# Designing a minibinder for an IPExxxVDY family protein

The surface this binder covers is an extended strand near the target's N terminus, together with neighbouring loops and the C-terminal tail. The target is an IPExxxVDY family protein from Cytophagales, possibly a single domain of it. All structures and binding outcomes here come from computation, and none from measurement.

Target sequence: MKRSRLLVDYEFDFTLMALLSPLREYKLAWYINQLLHIRLVKEKDIQLNFTNQPNLCISNYIFATEHSILRLLKNRSVGDEEQGFLLPELKQFDYLIMLQGEGDFFDKEELPAVLKNIPTVEFVKPVEVNDLKSKENLIF

Starting binder, 68 residues: GNDNLAEFPRAARVQYRAIRRAGHDPTILSARGGRTVFEVRTAEVPAIIAVIRRATPQNRLRFRVEPA

The two are predicted to dock like this:
Amino acid sequence: MKRSRLLVDYEFDFTLMALLSPLREYKLAWYINQLLHIRLVKEKDIQLNFTNQPNLCISNYIFATEHSILRLLKNRSVGDEEQGFLLPELKQFDYLIMLQGEGDFFDKEELPAVLKNIPTVEFVKPVEVNDLKSKENLIF
Amino acid sequence: GNDNLAEFPRAARVQYRAIRRAGHDPTILSARGGRTVFEVRTAEVPAIIAVIRRATPQNRLRFRVEPA
């Protein structure tokens, strides 16, 4: 009986930005909705279970179209007993914006400039996902 | 198969469990860097690919097959 190796590769082909902002998650989502004319909605927290590190519970807002998913993610895990970050190498940033697909509802080249217009967004950093040690945490 | 999945990333565990539920007997050989390598019966590869796509429909995946 012949056996084969099946290699399954995840393509890290999404756009990622990190935001430094003291805003509460719902207010940040509201500003993004106004500026991009979209409807980010709070969804069930993302549970990430690890063997050798703390489990994570990540708060998120989602806007999805037929071809795209935009997520606003809180980088610090919620919960009293299991603390940590979705992306520890970006722990200084409060939020992540993750666009999967084409983003047919806005100009993604303009996204950093649009986000900087939110009054309390202090810094916006485009992130090269393939440079992240923790990029596997982004496979939901 | 594997006796314990706890050492593998979530994506690999989700795929493994889906393949098992579909009636196949996979073994994870490695799972890191966004790549999971399964050892499977050659004849079942097309069916297993379909199972993985259904289990993780929002993931952009690329598949390759190599001799064991």

The binder's second and third strands flank the target strand, pairing with its backbone between target Lys2 and Glu11. Each round is compared with the current lead, the best design so far, which at first is the starting binder. Substitutions are always in the binder, and target residues are identified as such.

## The third strand and first helix

What happens with isoleucine in place of Leu61, which packs against target Val8 and Tyr10? The substitution is predicted to be damaging. Ile61 keeps these neighbours and adds target Asp9, but binder Ile52 loses target Val8. Branching close to the backbone may disturb the surrounding packing.

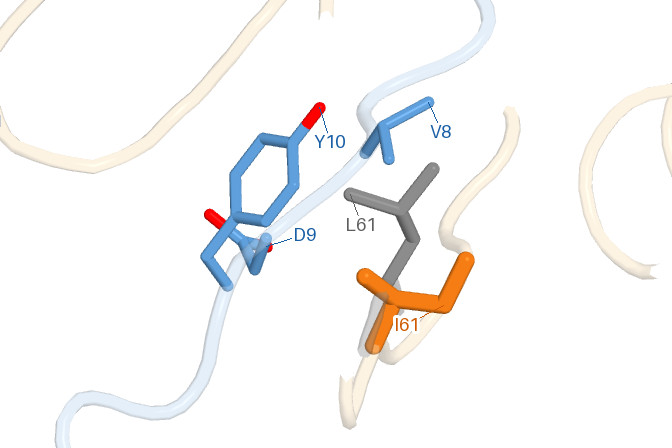
Isoleucine in place of Leu61 beside target Val8, Asp9 and Tyr10, with the old side chain gray, the new one orange and target residues blue. Throughout, dashed lines are the polar contacts of just the one model drawn; the text counts only contacts that most of the models share.

How does the binder fare with glutamine in place of Arg10 and methionine in place of Ala68? Arg10 grazes target Gln47, Leu48, Ile139 and Phe140, while Ala68 pairs with target Arg3 and touches target Ser4. The pair is predicted to be tolerated, leaving the lead unchanged. Gln10 remains peripheral. Met68 gives up the backbone bond but reaches target Arg5, perhaps an even trade here.

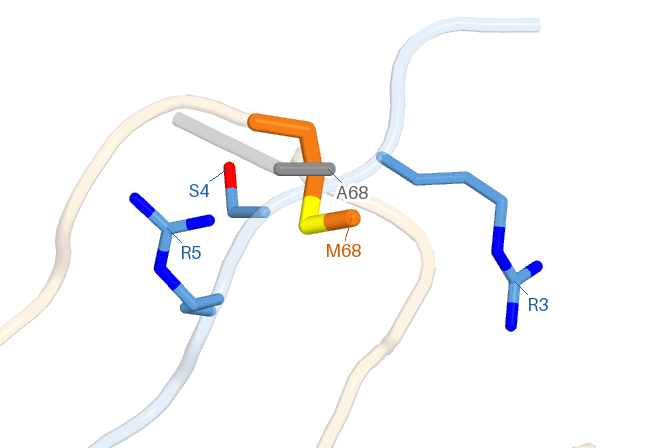
Methionine in place of Ala68, with target Arg3, Ser4 and Arg5.

Next come leucine in place of Ala11, which rests on target Ile139, and threonine in place of Arg13, which hydrogen-bonds to the backbone of target Asn49. Does the exchange matter? Together they are predicted to be tolerated, with no gain to carry forward. Leu11 adds target Tyr10 and Thr13 loses steady contact, so their effects may cancel.

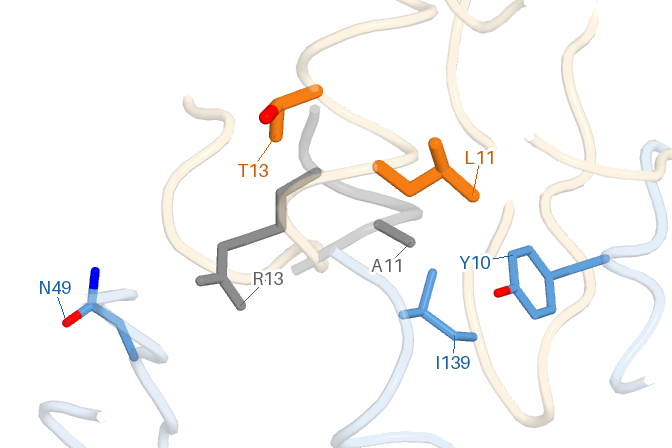
Leucine in place of Ala11 and threonine in place of Arg13, with target Tyr10, Asn49 and Ile139.

Gln15 only brushes target Val8, and Pro67 lightly meets target Arg3, Ser4 and Arg5. What of aspartate in place of Gln15 with leucine in place of Pro67? The prediction is that this is damaging. Asp15 hydrogen-bonds to target Tyr10 and Leu67 stays marginal, while binder Leu61 slips off target Val8. The lost packing may outweigh the new bond, though neither substitution can be singled out.

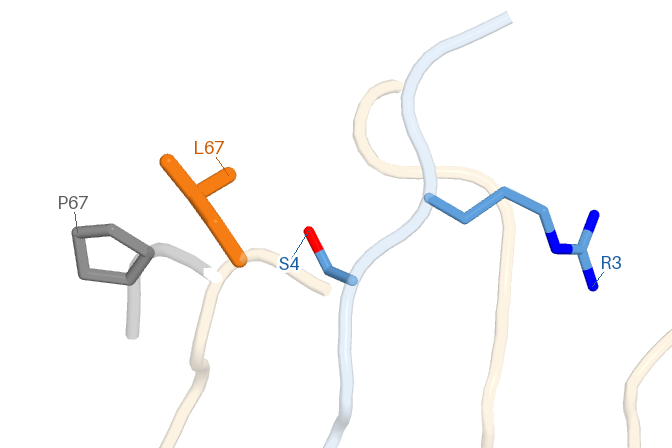
Leucine in place of Pro67, with target Arg3 and Ser4.

Gly33 bonds through its backbone to target Glu136, and Leu61 lies on target Val8 and Tyr10. What follows from tryptophan in place of Gly33 and valine in place of Leu61? This round is predicted to be damaging. Trp33 keeps the bond. Val61 behaves like Ile61, adding target Asp9 while binder Ile52 loses target Val8. That again suggests branching near the backbone fits poorly, although the tryptophan may contribute.

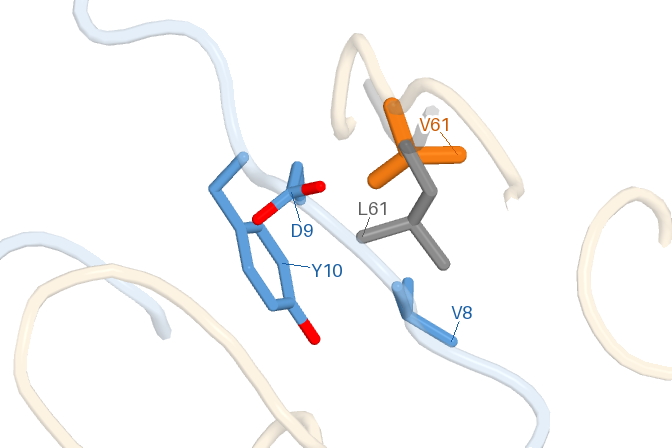
Valine in place of Leu61, with target Val8, Asp9 and Tyr10.

Arg64 and Glu66 pair with the backbone of target Leu7 and Arg5 respectively, and both touch the target leucine's side chain. How do proline in place of Arg64 and arginine in place of Glu66 perform? They are predicted to be damaging. Pro64 loses steady contact, and Arg66 now pairs with target Leu7. Proline has no amide hydrogen to donate, which plausibly pushes the strand out of register.

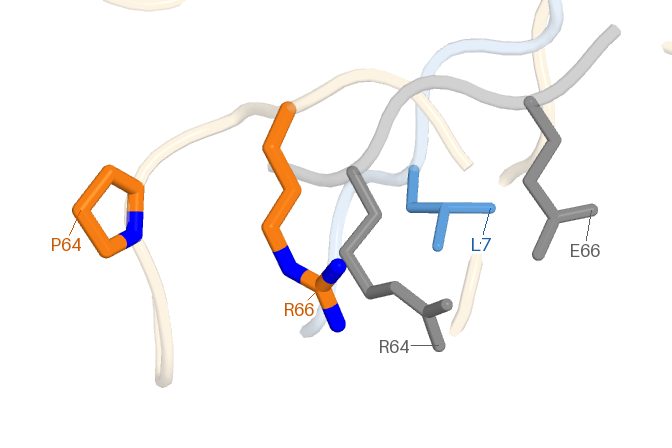
Proline in place of Arg64 and arginine in place of Glu66 near target Leu7, with the old binder laid onto the new pose.

## The second helix and second strand

Ile48 makes only glancing contact with target Leu6. What does arginine in place of Ile48 do? It is predicted to be tolerated, and the lead stands. Arg48 is just as peripheral, which probably explains the indifference, even though binder Glu39 loses its salt bridge to target Arg3.

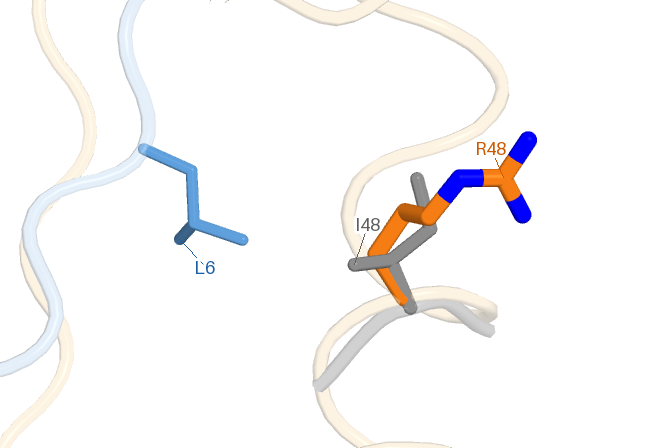
Arginine in place of Ile48, with target Leu6.

Arg35 lies across target Leu7 and forms a salt bridge with target Asp9. How does tyrosine in place of Arg35 compare? The swap is predicted to be damaging. Tyr35 touches both residues, but its neutral ring cannot make the salt bridge, the likely cost.

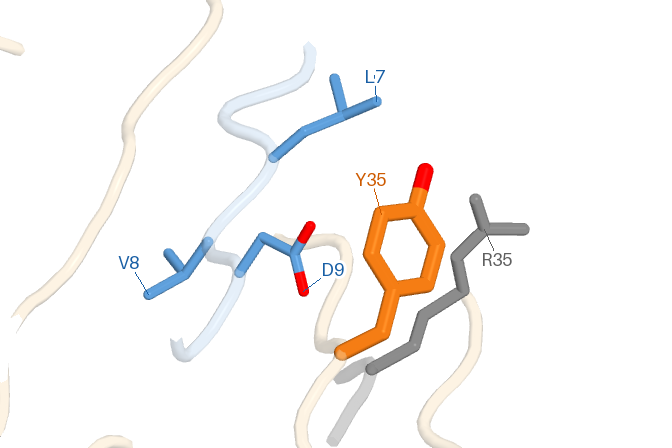
Tyrosine in place of Arg35, with target Leu7, Val8 and Asp9.

Ile52 packs against target Val8. What comes of leucine in place of Ile52? This is predicted to be advantageous and becomes the current lead. Leu52 touches the same valine, so the contacts offer no explanation. Leucine's greater preference for helices may help.

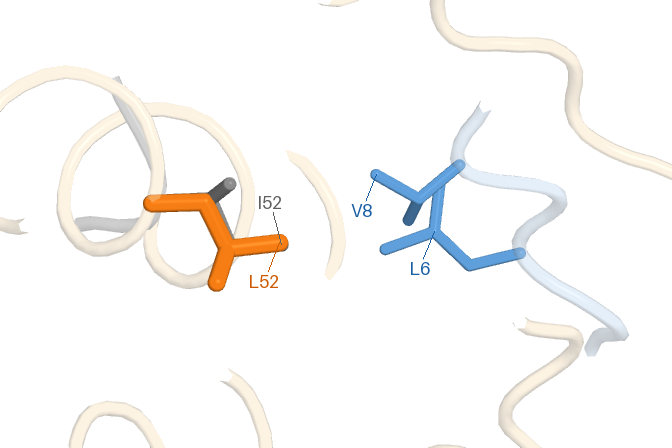
Leucine in place of Ile52, with target Leu6 and Val8.

Ile19 has no steady target contact, and Arg41 sits near the like charge of target Arg3. What is the effect of methionine in place of Ile19 with aspartate in place of Arg41? The pair is predicted to be advantageous, and both join the lead. Met19 stays off the interface, Asp41 touches target Met1, and binder Arg10 gains a bond to the backbone of target Glu136. Relief of charge repulsion is a plausible reason, but the methionine's share is unknown.

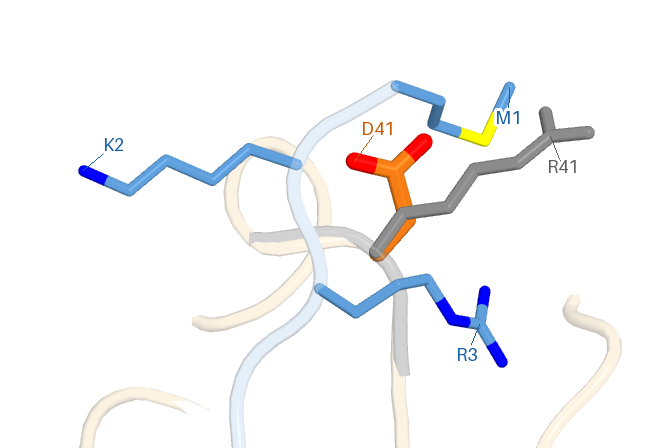
Aspartate in place of Arg41 near target Met1, Lys2 and Arg3, with the old binder laid onto the new pose.

## Around target Val8 and the strand ends

Thr36 pairs with the backbone of target Val8, and Leu52 packs on that valine. What about isoleucine in place of Thr36 and isoleucine in place of Leu52? The combination is predicted to be severely damaging. Ile36 keeps the pairing, but Ile52 only grazes target Leu6 and Val8, and binder Arg10 loses its hold on target Phe50, Glu136 and Ile139. Undoing the earlier gain at position 52 may be part of the cost.

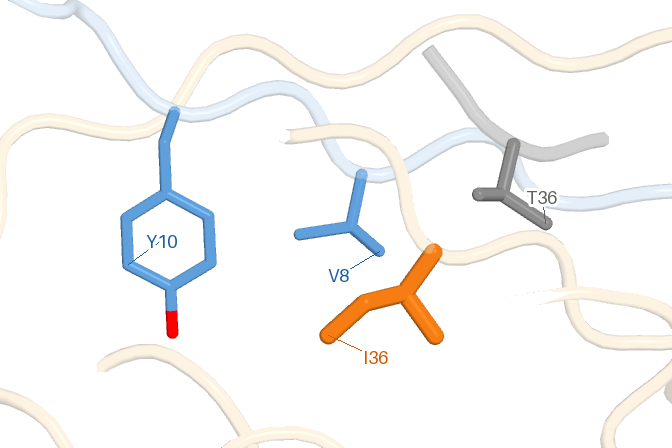
Isoleucine in place of Thr36, with target Val8 and Tyr10.

Take isoleucine in place of Val14, which has no steady target contact, with isoleucine in place of Thr36, the partner of target Val8. What results? These are predicted to be damaging. Ile14 stays off the target and Ile36 still pairs, but binder Leu52 loses target Val8 and binder Thr56 and Gln58 lose contacts with the target's tail, a possible cause.

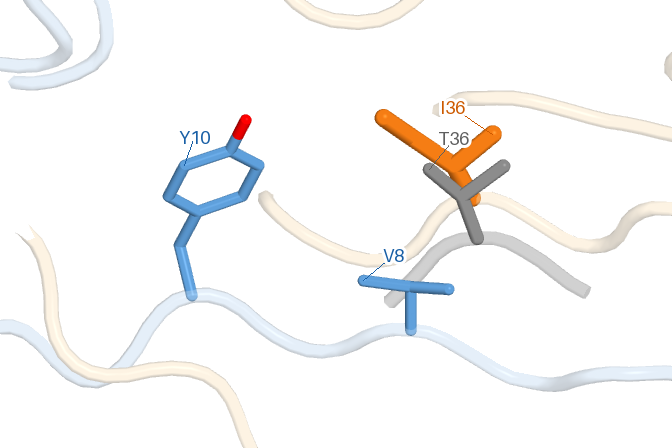
Isoleucine in place of Thr36 in the Ile14 variant, with target Val8 and Tyr10.

What does isoleucine in place of Thr36, opposite target Val8, do alone? It is predicted to be strongly damaging. The backbone pairing survives, while binder Arg10 loses target Phe50 and Glu136 and binder Gln15 loses its packing on target Tyr10. In this background, the substitution appears to unsettle the first helix.

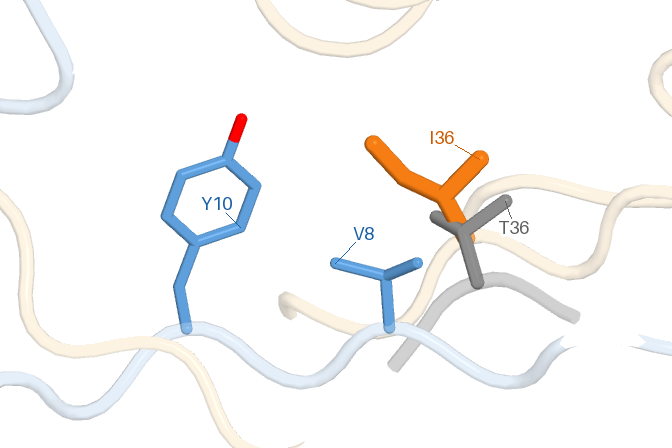
Isoleucine in place of Thr36 alone, with target Val8 and Tyr10.

Arg17 has no lasting contact with the target. How does methionine in place of Arg17 combine with isoleucine in place of Thr36, again opposite target Val8? The pair is predicted to be heavily damaging. Met17 gains no steady contact. Ile36 reaches target Tyr10, but binder Arg10 loses target Glu136 and binder Leu52 loses target Val8. The methionine seems to do little to offset the isoleucine.

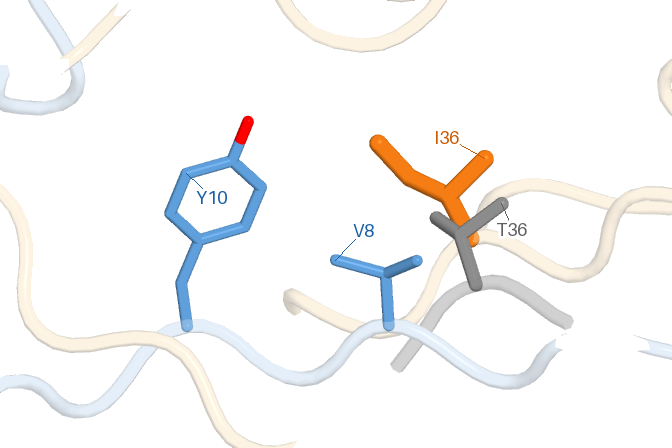
Isoleucine in place of Thr36 in the Met17 variant, with target Val8 and Tyr10.

Ala68 pairs with target Arg3 and touches target Ser4. What does methionine in place of Ala68 do by itself? Here it is predicted to be damaging. Met68 again trades the backbone bond for packing that extends to target Arg5, and binder Arg10 loses target Phe50 and Glu136. Since it was tolerated alongside Gln10, its cost seems to depend on the rest of the binder.

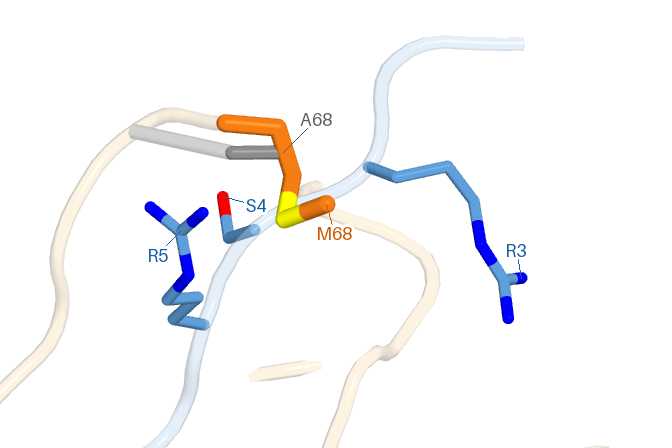
Methionine in place of Ala68 near target Arg3, Ser4 and Arg5, with the old binder laid onto the new pose.

Arg32 makes no steady target contact, and Thr36 pairs with target Val8. What happens with glutamate in place of Arg32 and isoleucine in place of Thr36? This pair is predicted to be advantageous, and both enter the current lead. Ile36 keeps its pairing, and Glu32 stays off the target. Because Ile36 alone fared so poorly, Glu32 makes the difference in its presence, though it is never tried alone. The contacts do not show why, but it may ease repulsion within this arginine-rich binder.

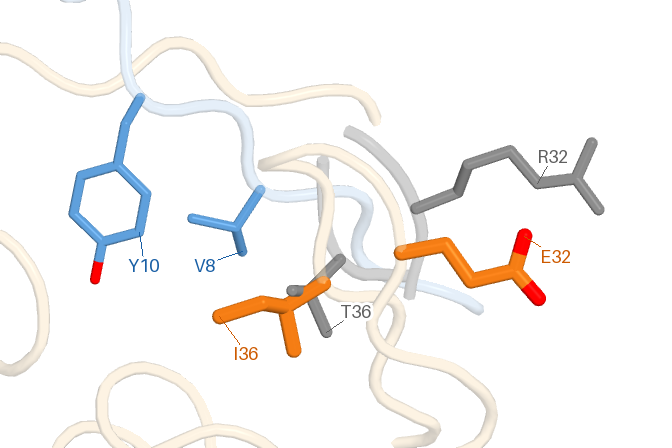
Glutamate in place of Arg32 and isoleucine in place of Thr36, with target Val8 and Tyr10.

Glu39 lies against target Arg3 and bonds to it through the backbone, while Leu52 now only brushes target Leu6 and Val8. What of threonine in place of Glu39 and phenylalanine in place of Leu52? The round is predicted to be damaging. Thr39 hydrogen-bonds to target Arg3 and Phe52 packs on target Leu6 and Val8, but binder Leu61 loses that valine. Crowding by the ring or loss of the negative charge could be responsible.

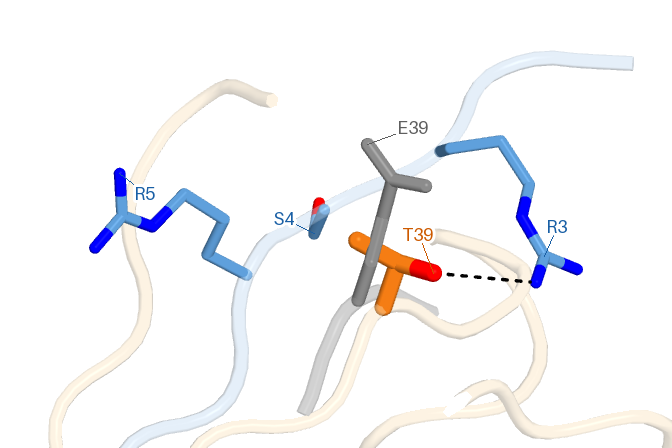
Threonine in place of Glu39, with target Arg3, Ser4 and Arg5.

## Along the first helix

Ala22 has no steady contact with the target. What does glutamate in place of Ala22 change? It is predicted to be advantageous and is carried forward. Glu22 also stays off the target, and binder Ala11 and Gln15 stop packing on target Tyr10, so contacts do not explain the gain. Better charge balance is one possibility.

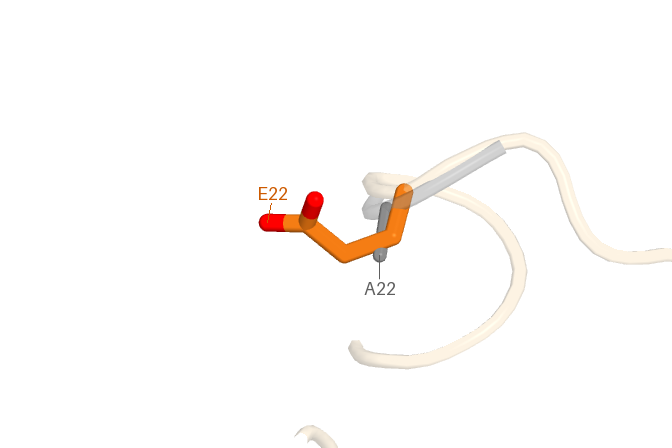
Glutamate in place of Ala22, with no target residue close enough to draw.

Ala11 rests on target Ile139. How does leucine in place of Ala11 fare alone? The model predicts it to be severely damaging. Leu11 adds target Tyr10 and Glu136, but binder Thr56 loses target Ile139 and Phe140. The larger side chain may displace the tail in this lead, although it was tolerated alongside Thr13 in the starting binder.

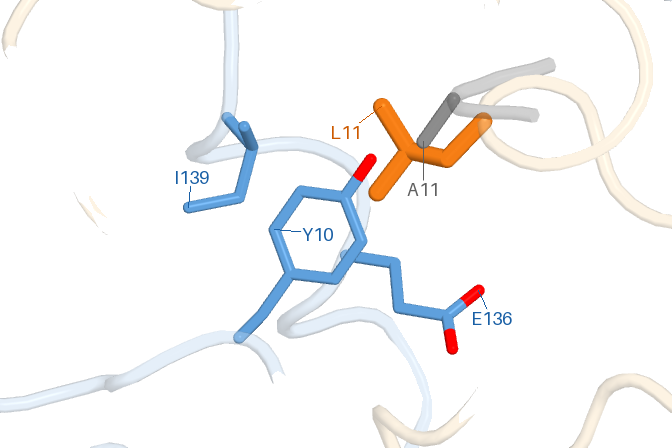
Leucine in place of Ala11, with target Tyr10, Glu136 and Ile139.

## What the predictions favor

The best design carries Met19, Glu22, Glu32, Ile36, Asp41 and Leu52. It is predicted to bind far better than the starting binder, and its interface is modelled with confidence.

Final sequence: GNDNLAEFPRAARVQYRAMRREGHDPTILSAEGGRIVFEVDTAEVPAIIAVLRRATPQNRLRFRVEPA

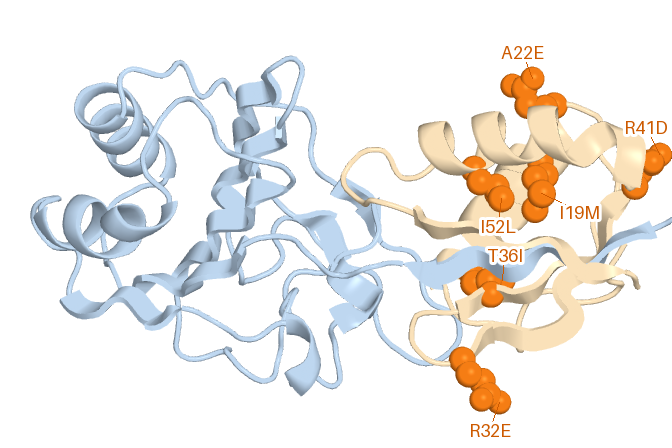
The final complex, with the target pale blue, the binder pale orange and side chains that differ from the start as orange spheres.

The predictions favor unbroken backbone pairing on both sides of the target strand, through binder positions 34 to 42 and 60 to 68. Binder Phe38, Leu61 and Phe63 give target Leu6, Val8 and Tyr10 a hydrophobic cover, with leucine preferred nearby at position 52. Charges complement the target: binder Arg35 meets target Asp9, binder Arg62 meets target Glu11, binder Arg60 meets target Asp13, and binder Glu39 meets target Arg3. Binder Arg10, Thr56, Gln58 and Asn59 hold the target's tail, with a small alanine favored at position 11.

Designs with acidic residues at binder positions 22, 32 and 41 are favored, and Ile36 succeeds only alongside Glu32. The predictions argue against proline at position 64, isoleucine or valine at 61, removing the charge at 35, and added bulk at 11 or 68 in the later leads, even when it brings more contact with the target.